Effects of substitutions in a minibinder directed at HsaB

The target was HsaB, the reductase subunit of a bacterial flavin-dependent monooxygenase.

Target sequence: MIAFEAMTADSVVLRRAFGCFPSGVTAVCAMVDNEPIGMAASAFTSVSVTPPLVSVCFQTSSSTWPRLRGCARLGISVLAEGHDEICMSLSRKKSDRFADIAWDRTSAGGVFVHGATAWLDCSLYSEVPAGDHTVALFEIHGLRADPEAAPLVFHGSRFRRLAAI

Starting binder sequence: GLSKDVKEEIKKVEALLEKYKNSKYAERLKKASENLIKKAEAGDPEVLDKLKELEMYIKYMGDDDDDDDDGQFIELMLEGML

Computed backbone of the complex, before any changes:
């Protein structure tokens, strides 16, 4: 007989279950008022080839997403092995998140993390409310990717590295 | 007994816990530290790495005034250590 834990007010059980699904980590960054701003997110998915779309989920409580969503262009960096401290820096509320990050920008205002496995030069396509998150869809206008680069992995609430099978 | 490296890392973690004792995270971070010390005493071969991760988390969480701006990674990692 299959037995399930019932959904209760205790969100820890749910978050542990979510952690069973391994993810990459992305940095979503743009220039705002002549300063780089950005945040880290693991809820990234490829969505469409035609048009080229990806999704990222943001908490509705984020103070950063409202600033990013108003930008004409955003840079999405797929973080690499060794970028765990960049993810942590981009997750903090206080301090200059970019002080110890090597980054570049384009003239259109997207911001990109050096050494990432991929850079996606995007604009916001649409948003869908999804409970305590919003699902943001981004259209890719240009990209650069290194499929040989080792990614940063998040699984079981820890940063991991891939091992070859 | 605990290895020299593990003892040294525990001291670093304890110093950070004292520095951030007034953080709203202080009790959860202290509990996470106590759990890791128990694992060290049980011979967990990953304990040094876990202590270094906790050291990093205390630096990022202890420095924040508010917990839920963009901090979902930080919260998940702390929950995993409790």
């Amino acid at each position: 007989m299959i037995a399930f834990e019932a959904m209760t007010a205790d969100s820890v059980v749910l978050r542990r279950a979510f952690g069973c699904f391994p993810s990459g980590v992305t940095a979503v960054c743009a220039m705002v008022d002549n300063e780089p701003i950005g945040m880290a997110a693991s809820a990234f998915t490829s969505v469409s080839v035609t048009p080229p779309l990806v999704s990222v989920c943001f908490q509705t409580s984020s103070s950063t997403w409202p600033r990013l969503r108003g930008c004409a262009r955003l840079g999405i960096s797929v973080l690499a092995e060794g970028h765990d401290e960049i993810c942590m820096s981009l997750s903090r509320k206080k301090s200059d998140r970019f002080a110890d990050i090597a980054w570049d920008r384009t003239s259109a205002g997207g911001v990109f993390v050096h050494g990432a496995t991929a850079w996606l030069d995007c604009s916001l396509y649409s948003e869908v409310p999804a409970g305590d998150h919003t699902v943001a869809l981004f259209e890719i206008h240009g990209l650069r990717a290194d499929p040989e680069a080792a990614p940063l992995v998040f699984h079981g609430s820890r940063f991991r590295r891939l091992a070859a099978i | 007994g605990l290895s020299k490296d593990v003892k040294e890392e525990i001291k670093k973690v304890e110093a950070l816990l004292e520095k951030y004792k007034n953080s709203k995270y202080a009790e959860r971070l202290k509990k996470a530290s106590e759990n890791l010390i128990k694992k060290a005493e049980a011979g967990d071969p990953e304990v040094l790495d876990k202590l270094k991760e906790l050291e990093m988390y205390i630096k990022y969480m202890g420095d924040d005034d508010d917990d839920d701006d963009d901090g979902q990674f930080i919260e998940l990692m702390l929950e995993g250590m409790l």

All structures and binding changes described here were predicted by computation, and none was measured experimentally.

1. The first variant introduced Asp66Asn and Gln72Lys into the starting binder, which served as the initial lead. Loop residue Asp66 had rested against target Lys93, and Gln72, in helix 4, against target Gln59. The pair was predicted to preserve affinity approximately and was not carried forward. Asn66 still met target Lys93, while Lys72 formed a hydrogen bond with target His133. One polar contact may simply have replaced another.

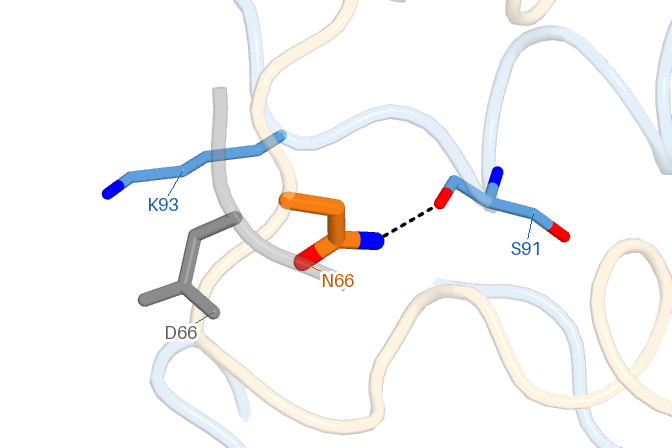
Asp66Asn beside target Ser91 and Lys93, with the old side chain in gray, the new one in orange and target residues in blue. Throughout, dashed lines are the polar contacts of just the one model drawn; the text follows the consensus of the predictions, so the two can differ.

2. Asp69His was combined with Glu79Trp. In the binder's loop, Asp69 had only grazed target Ser61 and Ser62, whereas Glu79 of helix 4 had contacted target Val12 and formed a salt bridge with target Arg15. The variant was predicted to perform worse than the current lead. It could not be placed reliably on the target, so loss of the salt bridge remained only a plausible explanation.

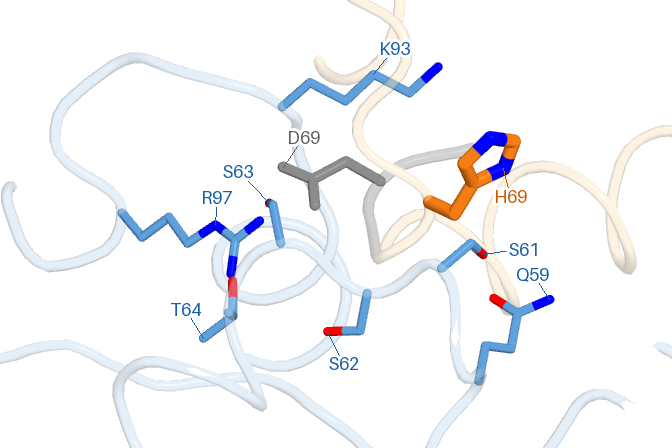
Asp69His near target Gln59, Ser61, Ser62 and Ser63.

3. Lys50Met and Asp64Ile replaced charged binder residues with hydrophobic ones. Lys50, in helix 3, had lain against the similarly charged target Arg158, and loop residue Asp64 had hydrogen-bonded to the backbone of target Lys94. Together they made the modelled interaction weaker than that of the current lead. No dependable binding geometry emerged. An isoleucine side chain cannot accept a hydrogen bond, which may have outweighed any relief of repulsion.

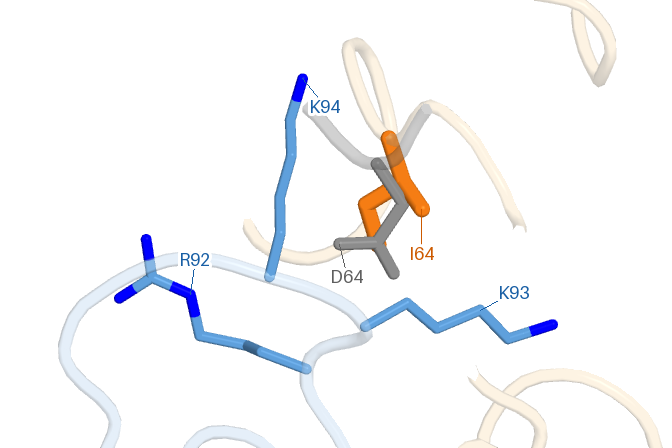
Asp64Ile beside target Arg92, Lys93 and Lys94.

4. Leu76Ala shortened a side chain of binder helix 4 that had touched target Arg15 and Phe154. The prediction classed it as roughly affinity-preserving, and the current lead was retained. Ala76 still reached target Phe154, and its backbone hydrogen-bonded to target Ser157, while binder Lys50 lost contact with target Arg158. The bulk of leucine therefore appeared dispensable here.

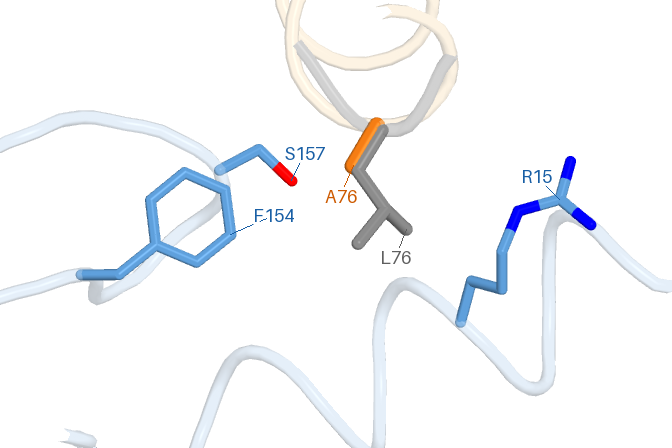
Leu76Ala with target Arg15, Phe154 and Ser157.

5. Asp69Thr was paired with Phe73Trp. Binder Asp69 had made marginal contact with target Ser61 and Ser62, while Phe73 of helix 4 had occupied a pocket lined by target Val25, Ala40, Ala41, Ser42, Cys87 and Phe154. In the calculation, the variant fared worse than the current lead. Its placement was uncertain. The larger indole ring may have fitted the pocket poorly, although neither substitution was tested alone.

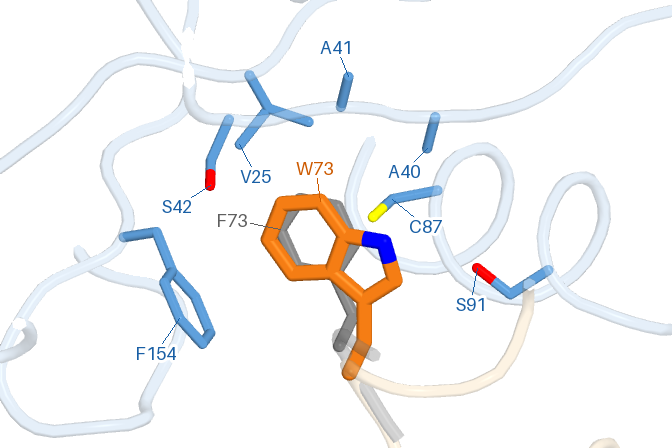
Phe73Trp among target Val25, Ala40, Ala41, Ser42, Cys87 and Phe154.

6. Glu53Gln and Leu76Gln placed glutamines in binder helices 3 and 4. Glu53 had formed a salt bridge with target Arg158, and Leu76 had contacted target Arg15 and Phe154. The substitutions strengthened the predicted interaction, and this variant became the current lead. Gln53 lay against target Arg158 and Phe159 and hydrogen-bonded to the latter's backbone, while binder Asp49 took up a salt bridge with the arginine. Gln76 only brushed target Arg15. Unlike a carboxylate, an amide can donate hydrogen bonds, which may have helped at position 53, but the gain could be assigned only to the pair.

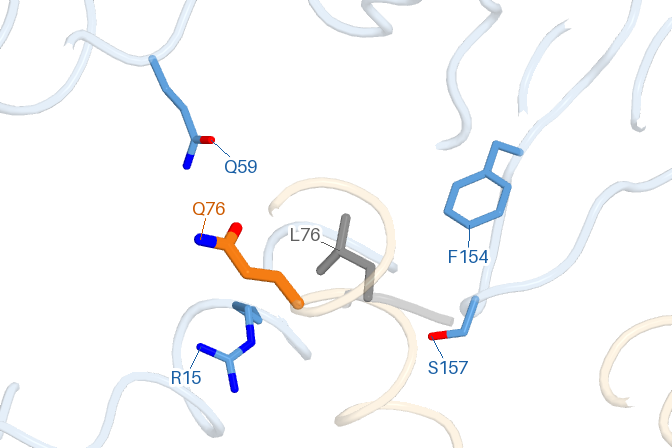
Leu76Gln with target Arg15, Gln59, Phe154 and Ser157.

7. Met56Tyr was accompanied by Asp66Gly. Met56, in binder helix 3, had nestled against target Asp84, Glu85, Met88 and Phe159, and binder Asp66 against target Lys93. The variant was predicted to lower affinity. Tyr56 hydrogen-bonded to target Asp84 and to the backbone at Asp84 and Glu85, but neither it nor binder Gln53 reached target Phe159, and Gly66 scarcely met target Lys93. These losses may have outweighed the new contacts, which included one between binder Phe73 and target Phe159.

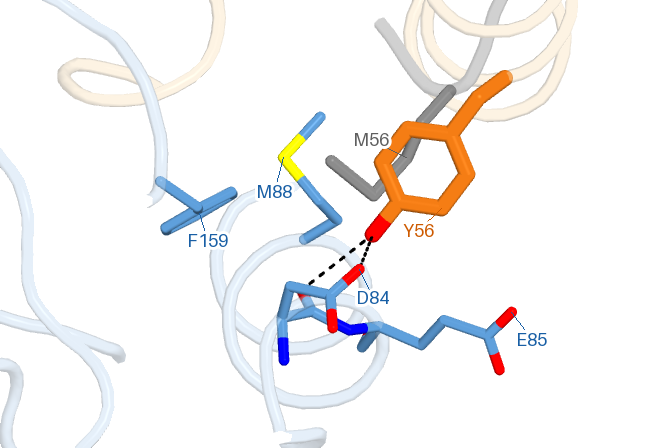
Met56Tyr beside target Asp84, Glu85, Met88 and Phe159.

8. Ser33His altered a position in binder helix 2 that had no persistent target contact. Its predicted performance was on par with the current lead, and it was not adopted. His33 likewise stayed clear of the target, which probably accounted for the tolerance. Binder Gln53, Met56 and Tyr57 lost some packing without evident cost.

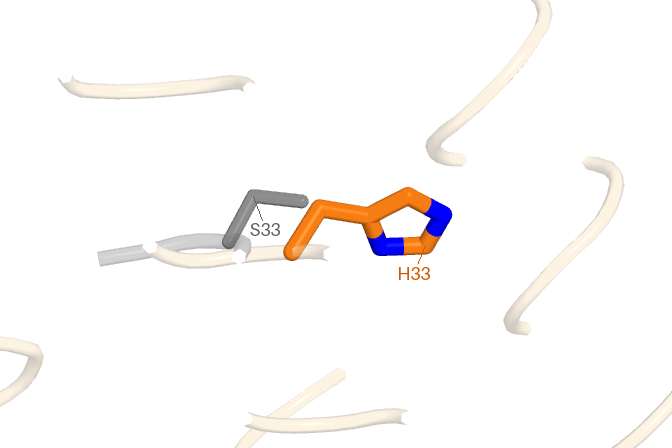
Ser33His, with no target residue near enough to be drawn.

9. Asp65Tyr and Phe73Val were introduced together. Binder loop residue Asp65 had skimmed target Lys94, and in the current lead Phe73 contacted target Ser42, Cys87 and Phe154. The computed interaction became weaker. Tyr65 lightly touched target Lys93, and Val73 met target Cys87, Phe154 and Phe159 but no longer Ser42. Valine probably underfilled the pocket, although the loop substitution and several rearranged polar contacts prevented firm attribution.

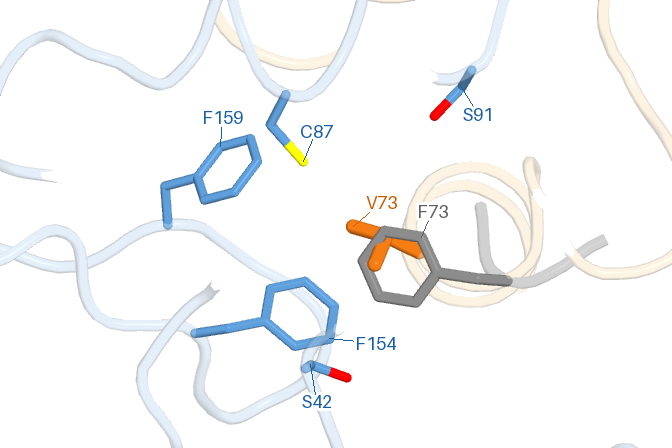
Phe73Val among target Ser42, Cys87, Phe154 and Phe159.

10. Gly71Lys added a side chain to the binder's loop where glycine had shared a backbone-to-backbone hydrogen bond with target Ser91. The variant was modelled as approximately affinity-preserving, leaving the current lead in place. Lys71 kept only a glancing contact with that serine, while binder Asp69 gained a hydrogen bond to the backbone of target Ser63, possibly in compensation.

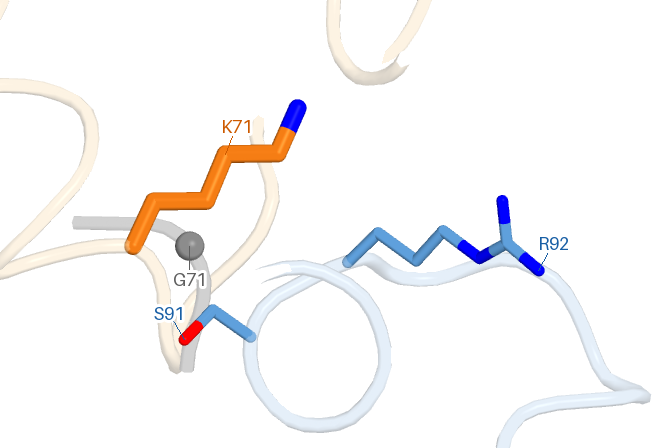
Gly71Lys beside target Ser91 and Arg92.

11. Glu46Leu was combined with Phe73Tyr. Glu46, in binder helix 3, had formed a salt bridge with target Arg158, and binder Phe73 had sat against target Ser42, Cys87 and Phe154. The variant was expected to bind less well than the current lead. Leu46 hardly reached the arginine. Tyr73 remained in the pocket and hydrogen-bonded to target Ser42 and to the backbone at Ala41 and Ser42. These bonds may not have repaid the cost of burying a hydroxyl group, of losing the salt bridge, or both.

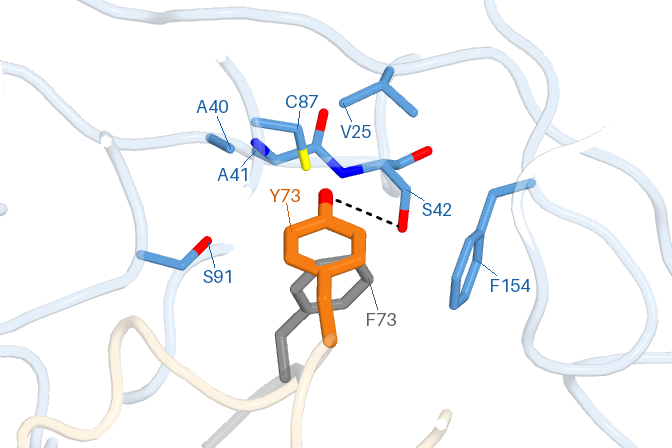
Phe73Tyr among target Ala40, Ala41, Ser42, Cys87 and Phe154.

12. Asp69Gly removed a binder loop side chain that, in the current lead, rested on target Ser61. The substitution made the predicted interaction stronger and was carried forward. Gly69 only skirted target Gln59, Ser61 and Ser62, but binder Met61, Asp64 and Asp65 gained packing against target Ser91, Lys93 and Lys94, respectively. Binder Asp68 lost a hydrogen bond to target Ser63. Greater flexibility, or less crowding of negative charge, may have let this acidic loop settle more closely.

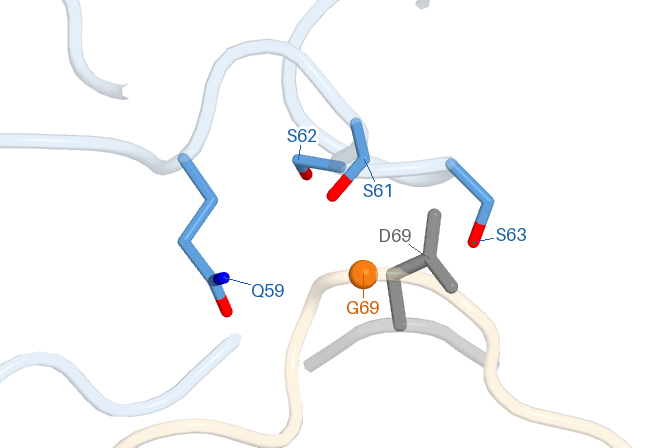
Asp69Gly near target Gln59, Ser61, Ser62 and Ser63.

13. Tyr60Glu and Met77Phe altered binder helices 3 and 4. Tyr60 had spanned target Glu85, Met88, Ser89 and Arg92, while binder Met77 had fitted against target Met88, Phe154 and Phe159. The variant was predicted to lower affinity sharply. Glu60 still touched target Met88 and gained a salt bridge with target Arg92, but Phe77 left the hydrophobic patch and merely grazed target Ser157. The new charge pair apparently could not offset the packing lost at one or both positions.

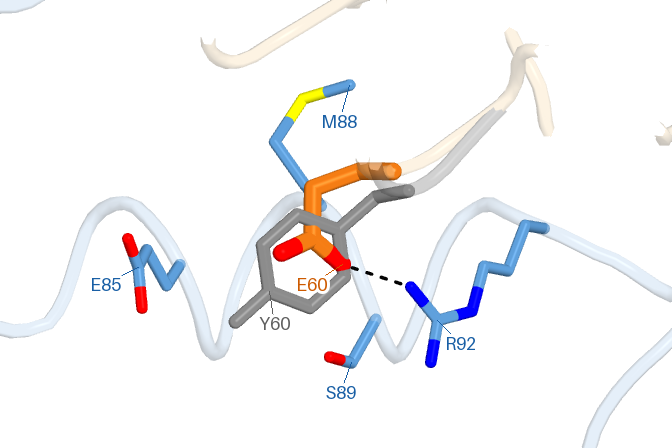
Tyr60Glu beside target Glu85, Met88, Ser89 and Arg92.

14. Tyr60Trp alone enlarged the binder ring that had covered target Glu85, Met88, Ser89 and Arg92. In the prediction, it performed far worse than the current lead. Trp60 retained only target Met88 and Arg92, and binder Glu46, Asp49 and Lys50 lost their interactions with target Arg158. The bulkier ring may have displaced helix 3, disturbing contacts several turns away.

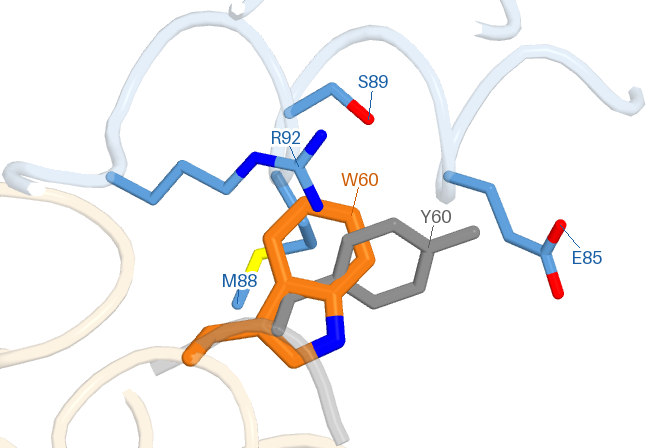
Tyr60Trp beside target Glu85, Met88, Ser89 and Arg92.

15. Tyr57Val was paired with Asp64Glu. Tyr57, in binder helix 3, had lightly touched target Met88, and loop residue Asp64 had lain against target Lys93 and hydrogen-bonded to its backbone. The modelled interaction became much stronger, and the variant replaced the current lead. Val57 remained peripheral, whereas Glu64 extended along target Arg92, Lys93 and Lys94 and hydrogen-bonded to the backbone of both lysines. Binder Asp70 gained a hydrogen bond to target Ser63, and binder Met61 left target Ser91. Glutamate's longer reach plausibly suited this basic loop, although its contribution was not separated from that of Val57.

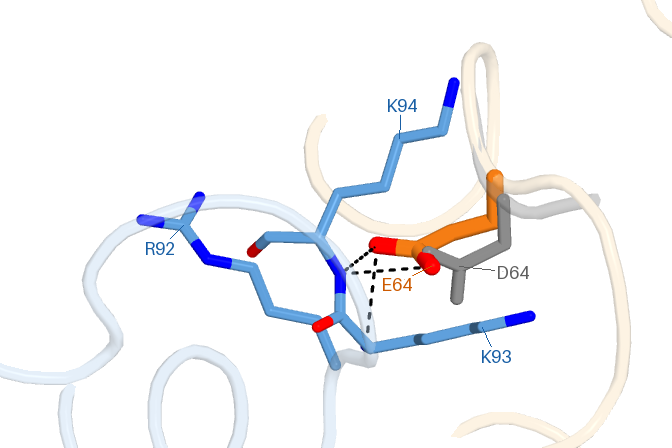
Asp64Glu beside target Arg92, Lys93 and Lys94.

The best design overall carried Glu53Gln, Tyr57Val, Asp64Glu, Asp69Gly and Leu76Gln. It was predicted to bind far better than the starting design, and its interface was modelled with confidence.

Final binder sequence: GLSKDVKEEIKKVEALLEKYKNSKYAERLKKASENLIKKAEAGDPEVLDKLKQLEMVIKYMGDEDDDDGDGQFIEQMLEGML

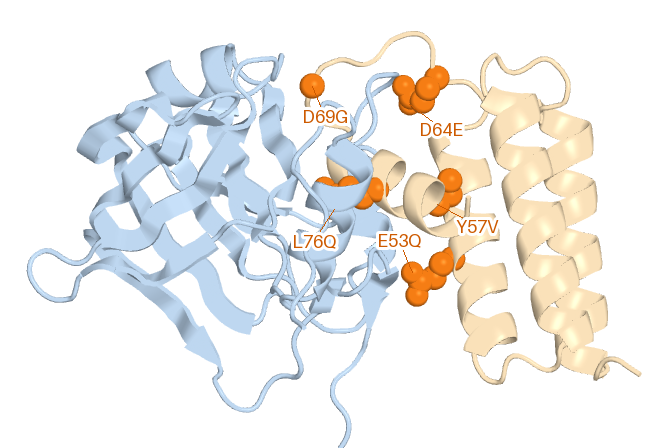
The final complex, with the target in pale blue, the binder in pale orange and the side chains that differ from the start as orange spheres.

Taken together, the predictions favored a closely fitted hydrophobic center. Binder Phe73 filled the pocket beside target Cys87 and Phe154, while binder Met56, Tyr60, Ile74 and Met77 surrounded target Met88. Tryptophan at position 60 was strongly disfavored. Every variant altering position 56, 73 or 77 also lost predicted affinity, as did the one with Glu60, although each carried a second substitution. The results thus argued against enlarging these side chains or trading their packing for polar contacts.

Around this center, the predictions favored acidic binder residues facing basic target residues: Glu46 and Asp49 at Arg158, Asp68 and Asp70 at Arg97, and Glu79 at Arg15. Variants that included a hydrophobic replacement at binder position 46, 64 or 79 fared worse, whereas positions 33, 71 and 76 tolerated the changes tried. The preferred binder combined an amide at position 53, able to reach the backbone of target Phe159, with a small side chain at 57, a long acidic one at 64 and a flexible glycine at 69.